# Mutating a nanobody against a DUF2538 family protein

The surface this nanobody covers lies mostly along a helix near the N terminus of its target, a DUF2538 family protein, where charged and polar side chains mingle with hydrophobic ones. Every structure and outcome here is computed, and none is measured.

Target sequence: MYFTNKSHYENYELLMSKYDEGVQYEASIYIAAVPEIFNAIDLSKLDSSSPLFALTSWNDVEEKHEFTAAQLTGATRRMCELGLSLYNGYSANLDEILSSVIDEKMVRVLFQAMKIRTVNFRYETV

Starting nanobody: QVQLQESGGGLVQAGGSLRLSCAASGTTSGIIYSGWYRQAPGKEREFVATILDSGRTDYADSVKGRFTISRDNAKNTVYLQMNSLKPEDTAVYYCAVVRYSGYRKRYWGQGTQVTVSS

Predicted structure:
């Protein structure tokens, strides 16, 4: 499994220890664990849902969560949107994500998160 | 397979201390983290403390400063030192470990009751 560095790995395992297992949790946690994203999370605000929700505010007018945490960049915000999409179907635009996330390490993170989401599908000849 | 056995629970007065132990047996290589969780009657199981393979720890806000997780690798045992106990700490305490051997698997202990009287 790809990790950008040791901090990404340790953040991932720390968050994984706090939540139930499941590909939806794991995929969103893998993104939340990226150091640039993880450092923006206030761990005291974590609940039973994806840790990515701690980076959002509820928009009453649009009736949706928005990534409003000040530490997020355009690229890290798009990564978080993909992470919540993999978790619960949060609306995310793939063209905007792939246009904003151009760093090779971060692109590898996006593909790894999608692979985590699907890793439990096996085709076996019986 | 990993088998976990908790011990050290019991009845204690508020302000008192207990030390929980979680002894792991079976195939214990590849454990990537260990943790303590608790479930009070009528509530969902909640996170208490974790210790990673690296030694990094974290705690629920409700127990920070009062509880300490530690590990003895020679004995394959994880501990939870609980100080300044409060009635709201009353719960069944479970240890869990996650082992990696090509895939991740979580193993749970049977639980040990902690009761804090006022």

Numbering runs sequentially along each chain, without an antibody scheme. Mutations are always in the binder, and each variant is compared with the current lead, initially the starting nanobody.

## Y to M at position 33

With Y to M at position 33, in CDR1, the binder is predicted to bind about as before. Y33 rests against target M16 and S17 and hydrogen bonds to the M16 backbone, whereas methionine only grazes S17. A new salt bridge from binder R56 to target E10 may help offset the loss. The lead keeps Y33.

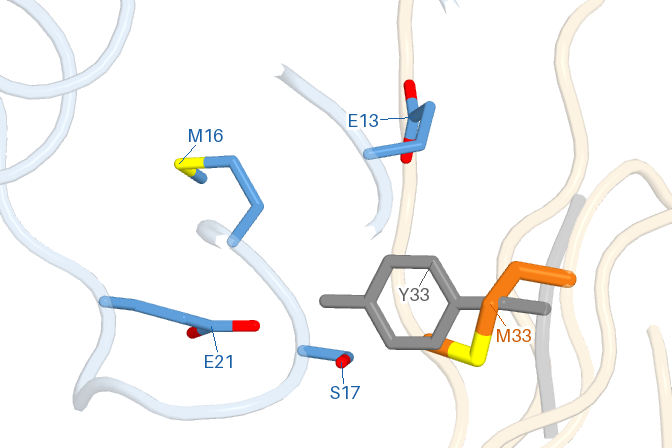
Y to M at position 33, with the old side chain gray, the new one orange and target E13, M16, S17 and E21 blue. Each close-up shows one of several predicted models, with close polar atoms joined by dashes; only those that persist from model to model count as bonds in the text.

## L to K at position 52, R to M at position 56

The binder with these CDR2 mutations is predicted to fall far behind the current lead. L52 lies against target E10, E13 and L14, and R56 hydrogen bonds to target N11. The variant has no reliable placement, and neither mutation can be blamed alone.

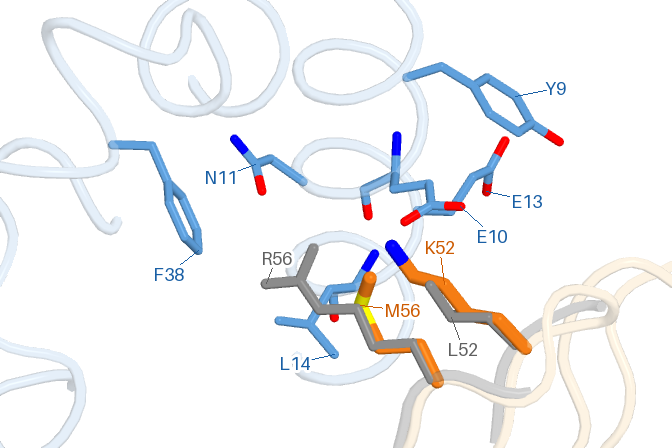
L to K at position 52 and R to M at position 56, overlaid on the earlier pose near target E10, N11, E13 and L14.

## I to V at position 32, D to T at position 58, V to G at position 98

Against the current lead, this set is predicted to do far worse, with no dependable binding geometry. Threonine lacks the charge for D58's salt bridge to target K18. I32 and V98 make little or no contact, but changing them could disturb the loops.

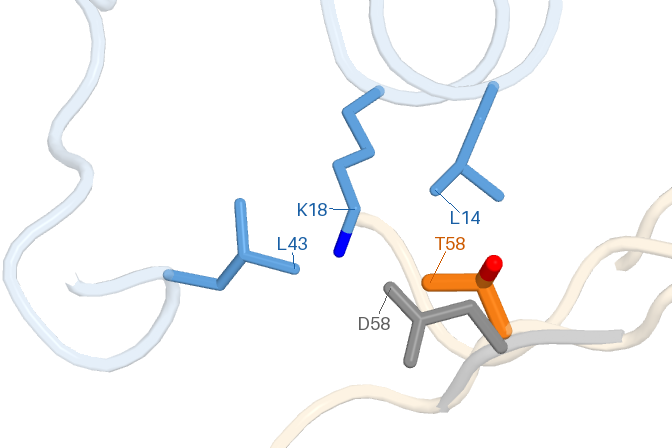
D to T at position 58, overlaid on the earlier pose near target L14, K18 and L43.

## L to K at position 52, D to Y at position 58

Once these mutations are made, the binder is expected to bind far more loosely, and its position is uncertain. Lysine brings charge to a site touching target L14, while tyrosine gives up the salt bridge to target K18. Either could contribute.

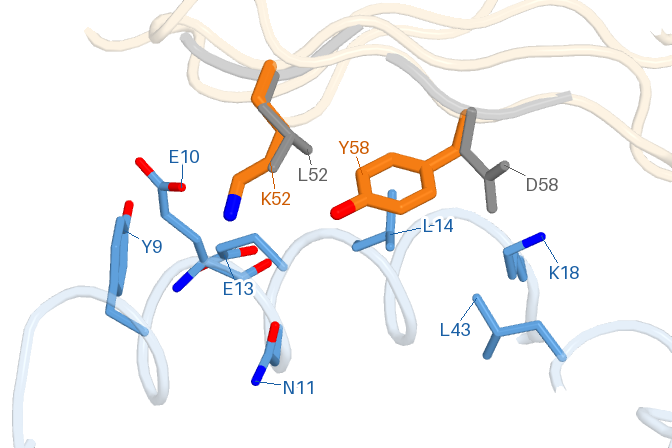
L to K at position 52 and D to Y at position 58, overlaid on the earlier pose near target E10, E13, L14 and K18.

## I to L at position 32, T to E at position 50

The binder with this pair greatly underperforms the current lead in prediction and cannot be placed reliably. T50, in CDR2, touches and hydrogen bonds to target S17. A longer, charged glutamate may fit poorly there, though its effect is not isolated.

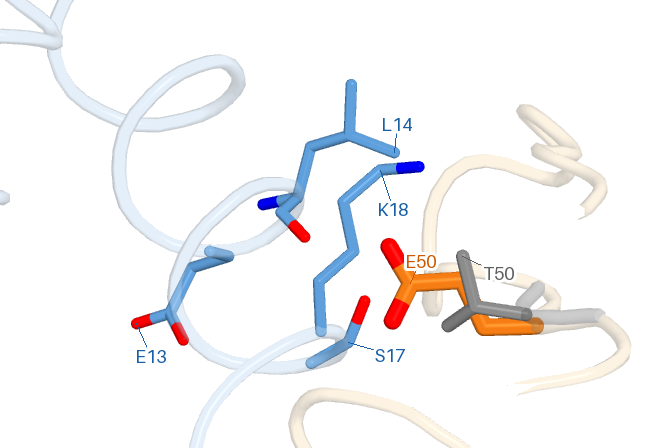
T to E at position 50, overlaid on the earlier pose near target E13, L14, S17 and K18.

## Y to V at position 33, R to W at position 56, R to T at position 106

This set stands far below the current lead in predicted binding. It replaces hydrogen bond donors in every CDR: Y33 and R106 reach the target's M16 backbone, and R56 reaches its N11. R106 also forms a salt bridge with target E21. No trustworthy complex emerges to show new contacts.

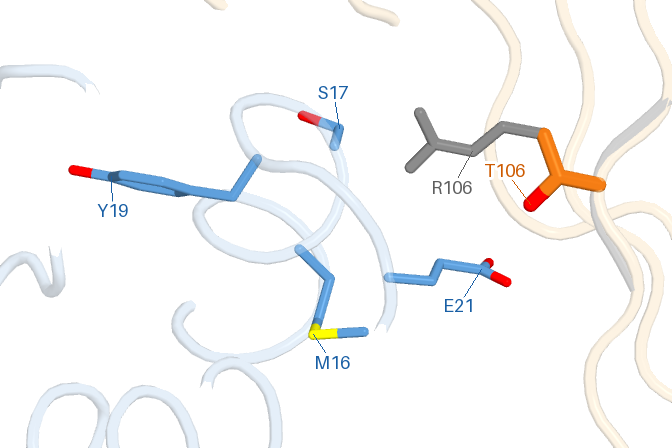
R to T at position 106, overlaid on the earlier pose near target M16, S17, Y19 and E21.

## I to G at position 32

With glycine at this CDR1 position, the binder is predicted to bind far more tightly and becomes the current lead. Both residues only brush target Y9 and E13. Elsewhere, binder D58 loses contact with target L14, while Y100 in CDR3 gains packing and a hydrogen bond with target E13. Removing the branched side chain may give CDR3 room to settle against the helix.

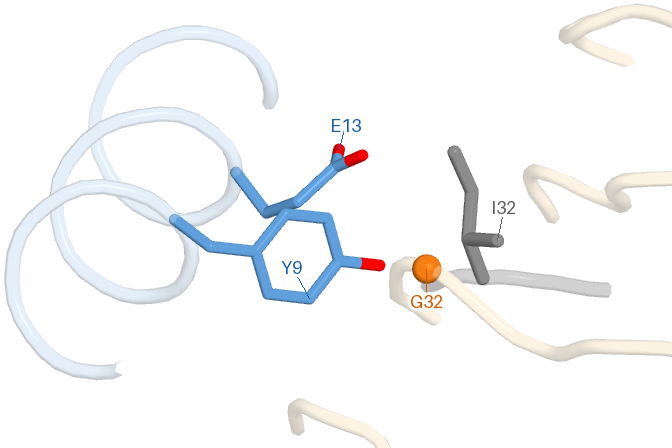
I to G at position 32, near target Y9 and E13.

## Y to S at position 33, Y to G at position 103

The binder with this pair is predicted to outbind the current lead, and both mutations carry forward. Position 33 trades contact with target M16 and S17 for E13, while position 103, in CDR3, has no stable contact before or after. Binder Y100, R104 and R106 gain contacts with target M1, Y12 and the M16 backbone, respectively, although binder T50 and R56 lose hydrogen bonds. Less bulk may help CDR3 fit, but the credit belongs to the pair.

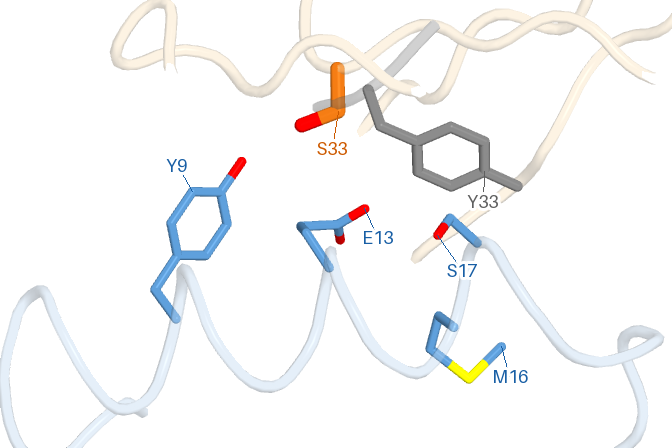
Y to S at position 33, near target Y9, E13, M16 and S17.

## S to N at position 33

Set against the current lead, this variant comes out about level in predicted binding, so S33 stays. Asparagine swaps packing against target E13 for a hydrogen bond to target Y9. Hydrogen bonds gained and packing lost elsewhere appear to balance.

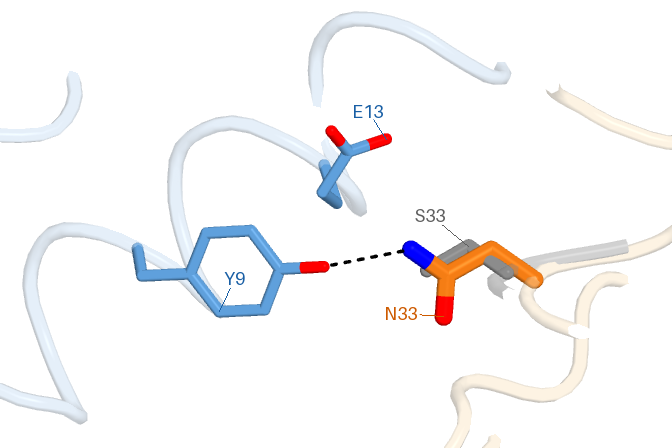
S to N at position 33, near target Y9 and E13.

## L to Y at position 52, D to E at position 53, Y to E at position 100

Once these mutations are in place, predicted binding is far weaker and the pose unresolved. In the lead, L52 touches target E10 and E13, D53 hydrogen bonds to target Y9, and Y100 lies against target M1, F3, Y9 and E13. Glutamate at position 100 could repel E13, although the other changes may also matter.

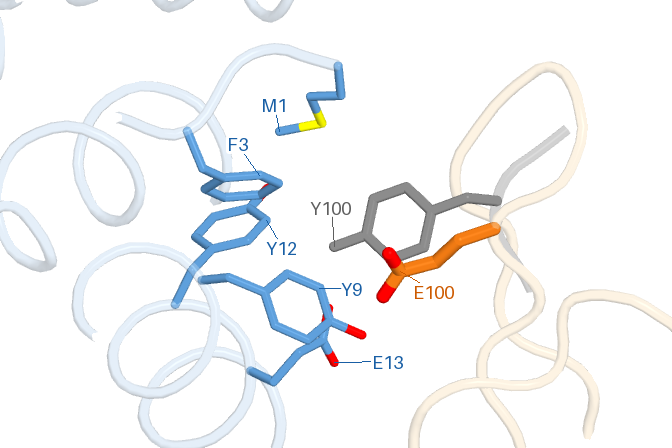
Y to E at position 100, overlaid on the earlier pose near target M1, F3, Y9 and E13.

## R to Y at position 106

The binder with tyrosine here is predicted to trail the current lead badly, with no clear placement. R106 hydrogen bonds to the target's M16 backbone and leans on its E21. A rigid, neutral ring probably substitutes poorly for a flexible cation beside this acidic stretch.

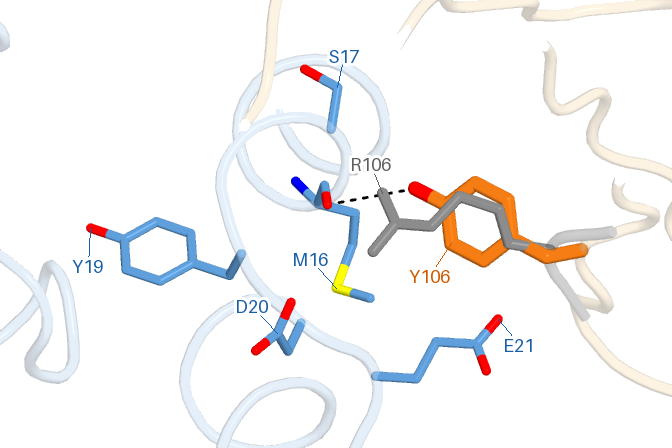
R to Y at position 106, near target M16, D20 and E21.

## R to Q at position 106

Compared with the current lead, this variant is predicted to bind less well, so R106 stays. Glutamine still touches target E21 but loses the backbone hydrogen bond, and binder F47 loses contact with target K18. Both replacements suggest that arginine's reach or charge matters here.

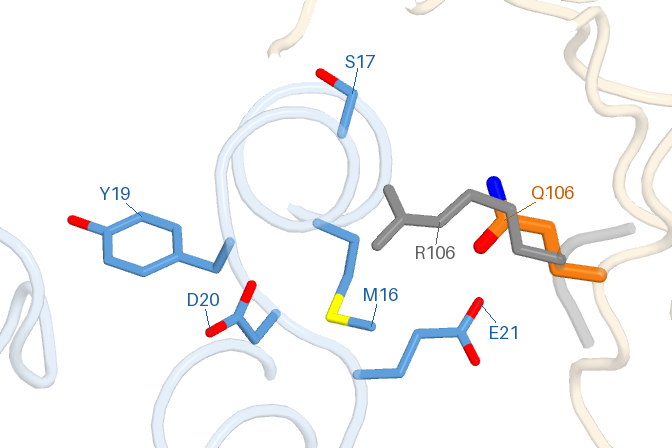
R to Q at position 106, near target M16, D20 and E21.

## D to W at position 58

With tryptophan at this framework position, the binder is expected to bind more tightly and becomes the current lead. Aspartate touches target L14 and pairs with K18, whereas tryptophan spreads across target L14, L15, K18, L43 and L46. Covering this leucine-rich patch plausibly outweighs the lost salt bridge. Binder R104 and R106 also gain salt bridges to target D20.

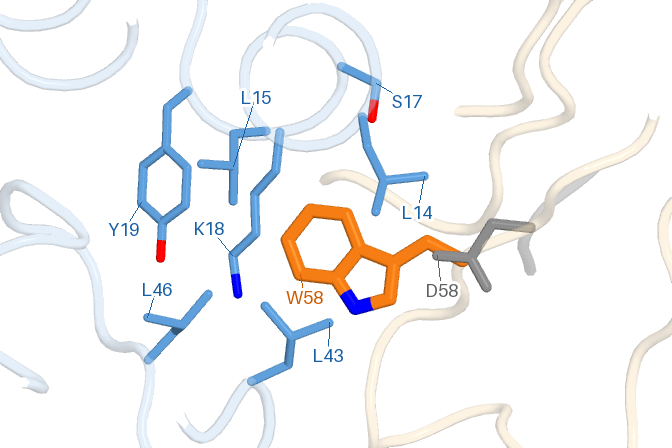
D to W at position 58, near target L14, L15, K18, L43 and L46.

## V to A at position 98

The binder with alanine at this CDR3 position falls far short of the current lead in prediction and has no convincing pose. V98 only grazes target E13, so its contacts do not explain the drop.

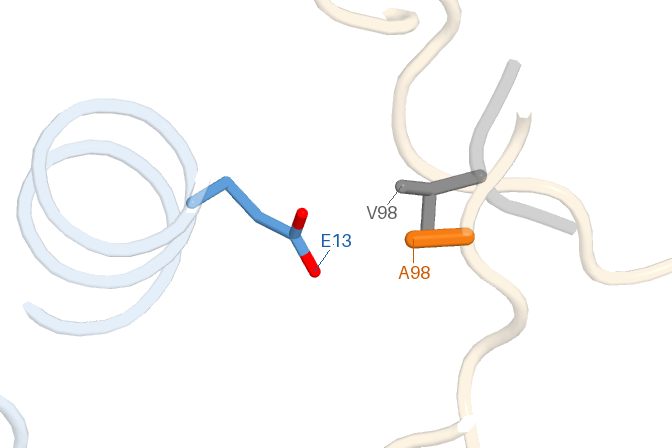
V to A at position 98, near target E13.

## S to F at position 29, V to A at position 98, R to V at position 99

This set is predicted to outperform the current lead and replaces it. Positions 29 (CDR1) and 99 (CDR3) make no lasting target contact before or after, and position 98 still just brushes target E13, so contacts leave the gain unexplained. Since A98 fares badly alone, one or both companions apparently compensate, perhaps through loop shape.

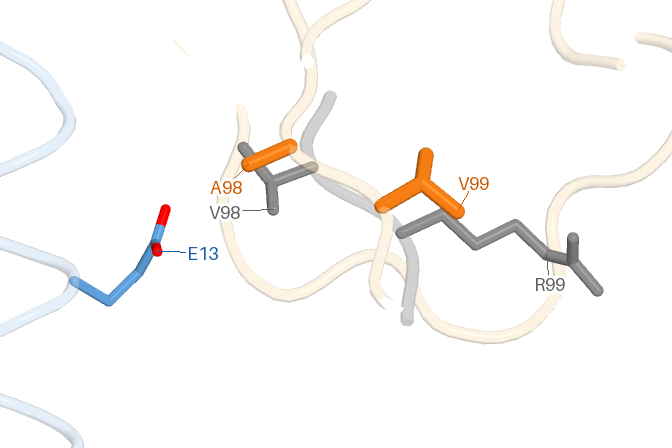
V to A at position 98 and R to V at position 99, with target E13.

## S to A at position 54

Once alanine occupies this CDR2 position, the binder is predicted to bind more loosely, so S54 stays. Serine hydrogen bonds to target E10, while alanine merely skims target K6 and E10. The missing hydroxyl is a likely cause, along with the loss of the CDR3 salt bridges to target D20.

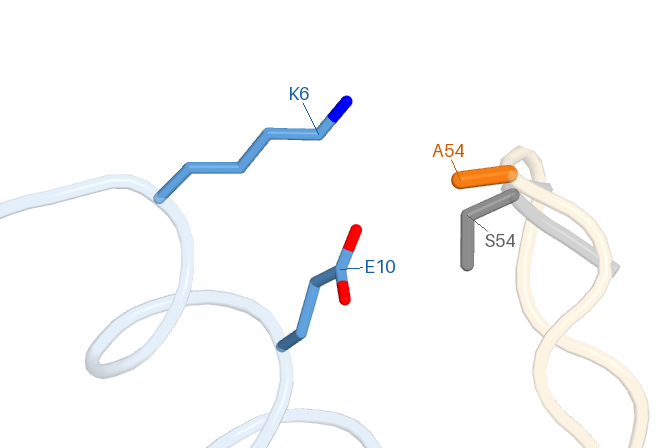
S to A at position 54, near target K6 and E10.

## R to G at position 56

The binder with glycine here is predicted to underperform the current lead by a wide margin. R56 forms a salt bridge with target E10 and a hydrogen bond with N11, and glycine keeps neither. The binder shifts, gaining contacts with target M1, F3 and Y9 while its W58 leaves target L15 and L46. The arginine may therefore help hold the binder's orientation.

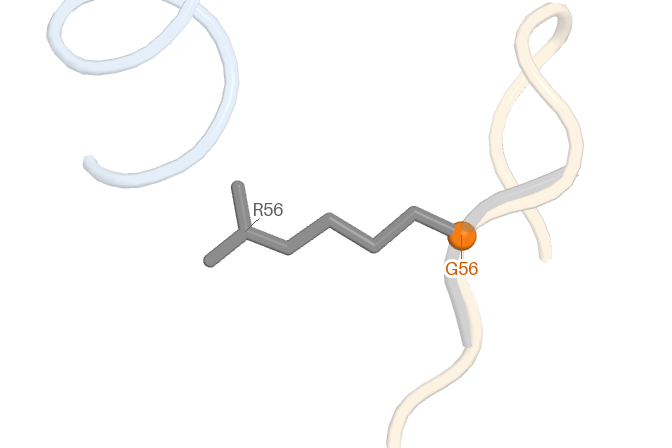
R to G at position 56, with the old binder overlaid on the new pose and no target residue near enough to draw.

## L to G at position 52, Y to N at position 100

Beside the current lead, this pair is predicted to bind far more weakly, with no settled placement. L52 covers target E10, E13 and L14, while Y100 lies against target Y9 and hydrogen bonds to E13. Smaller residues probably sacrifice packing, though their separate effects are unknown.

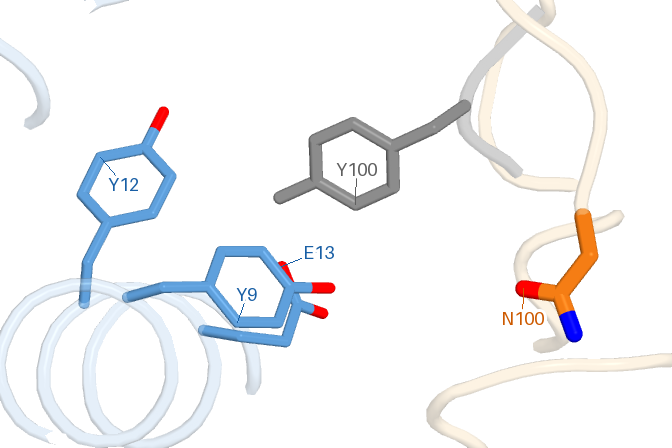
Y to N at position 100, overlaid on the earlier pose near target Y9, Y12 and E13.

## The final design

The best design carries S to F at position 29, I to G at position 32, Y to S at position 33, D to W at position 58, V to A at position 98, R to V at position 99 and Y to G at position 103. Its interface is modelled with confidence, and its predicted binding is far better than the starting nanobody's.

Final sequence: QVQLQESGGGLVQAGGSLRLSCAASGTTFGIGSSGWYRQAPGKEREFVATILDSGRTWYADSVKGRFTISRDNAKNTVYLQMNSLKPEDTAVYYCAVAVYSGGRKRYWGQGTQVTVSS

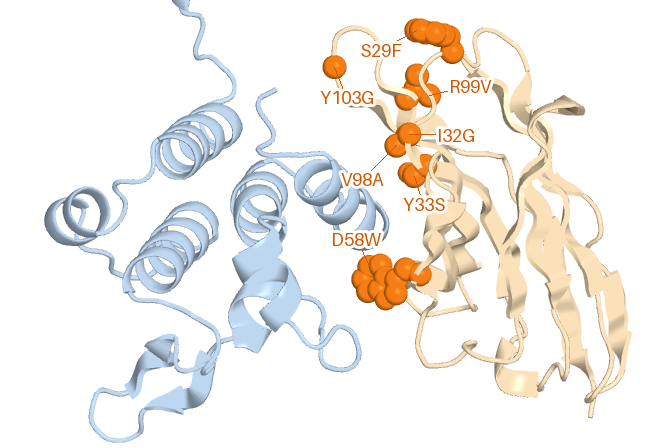
The final complex, with the target pale blue, the binder pale orange and the mutated side chains as orange spheres.

## What this target wants from a binder

The predictions favor hydrophobic packing flanked by partners for the target's acids. Binder W58 covers the leucine-rich patch, L52 lies along the helix, and aromatic Y100 meets target Y9 and E13, while binder Y37, F47 and T50 gather around target S17. A hydroxyl at position 54 and arginine at 56 suit target E10. Arginines at 104 and 106 pair with target D20, and the former also with E13.

The predictions also favor glycine at position 32 and accept serine or asparagine at 33. G103 is supported only together with S33, and A98 only with F29 and V99. They disfavor removing the hydroxyl at 54, replacing R56 or R106, and shrinking V98 alone. Changes to T50, L52 and Y100 also look risky, although that evidence comes only from combined mutations.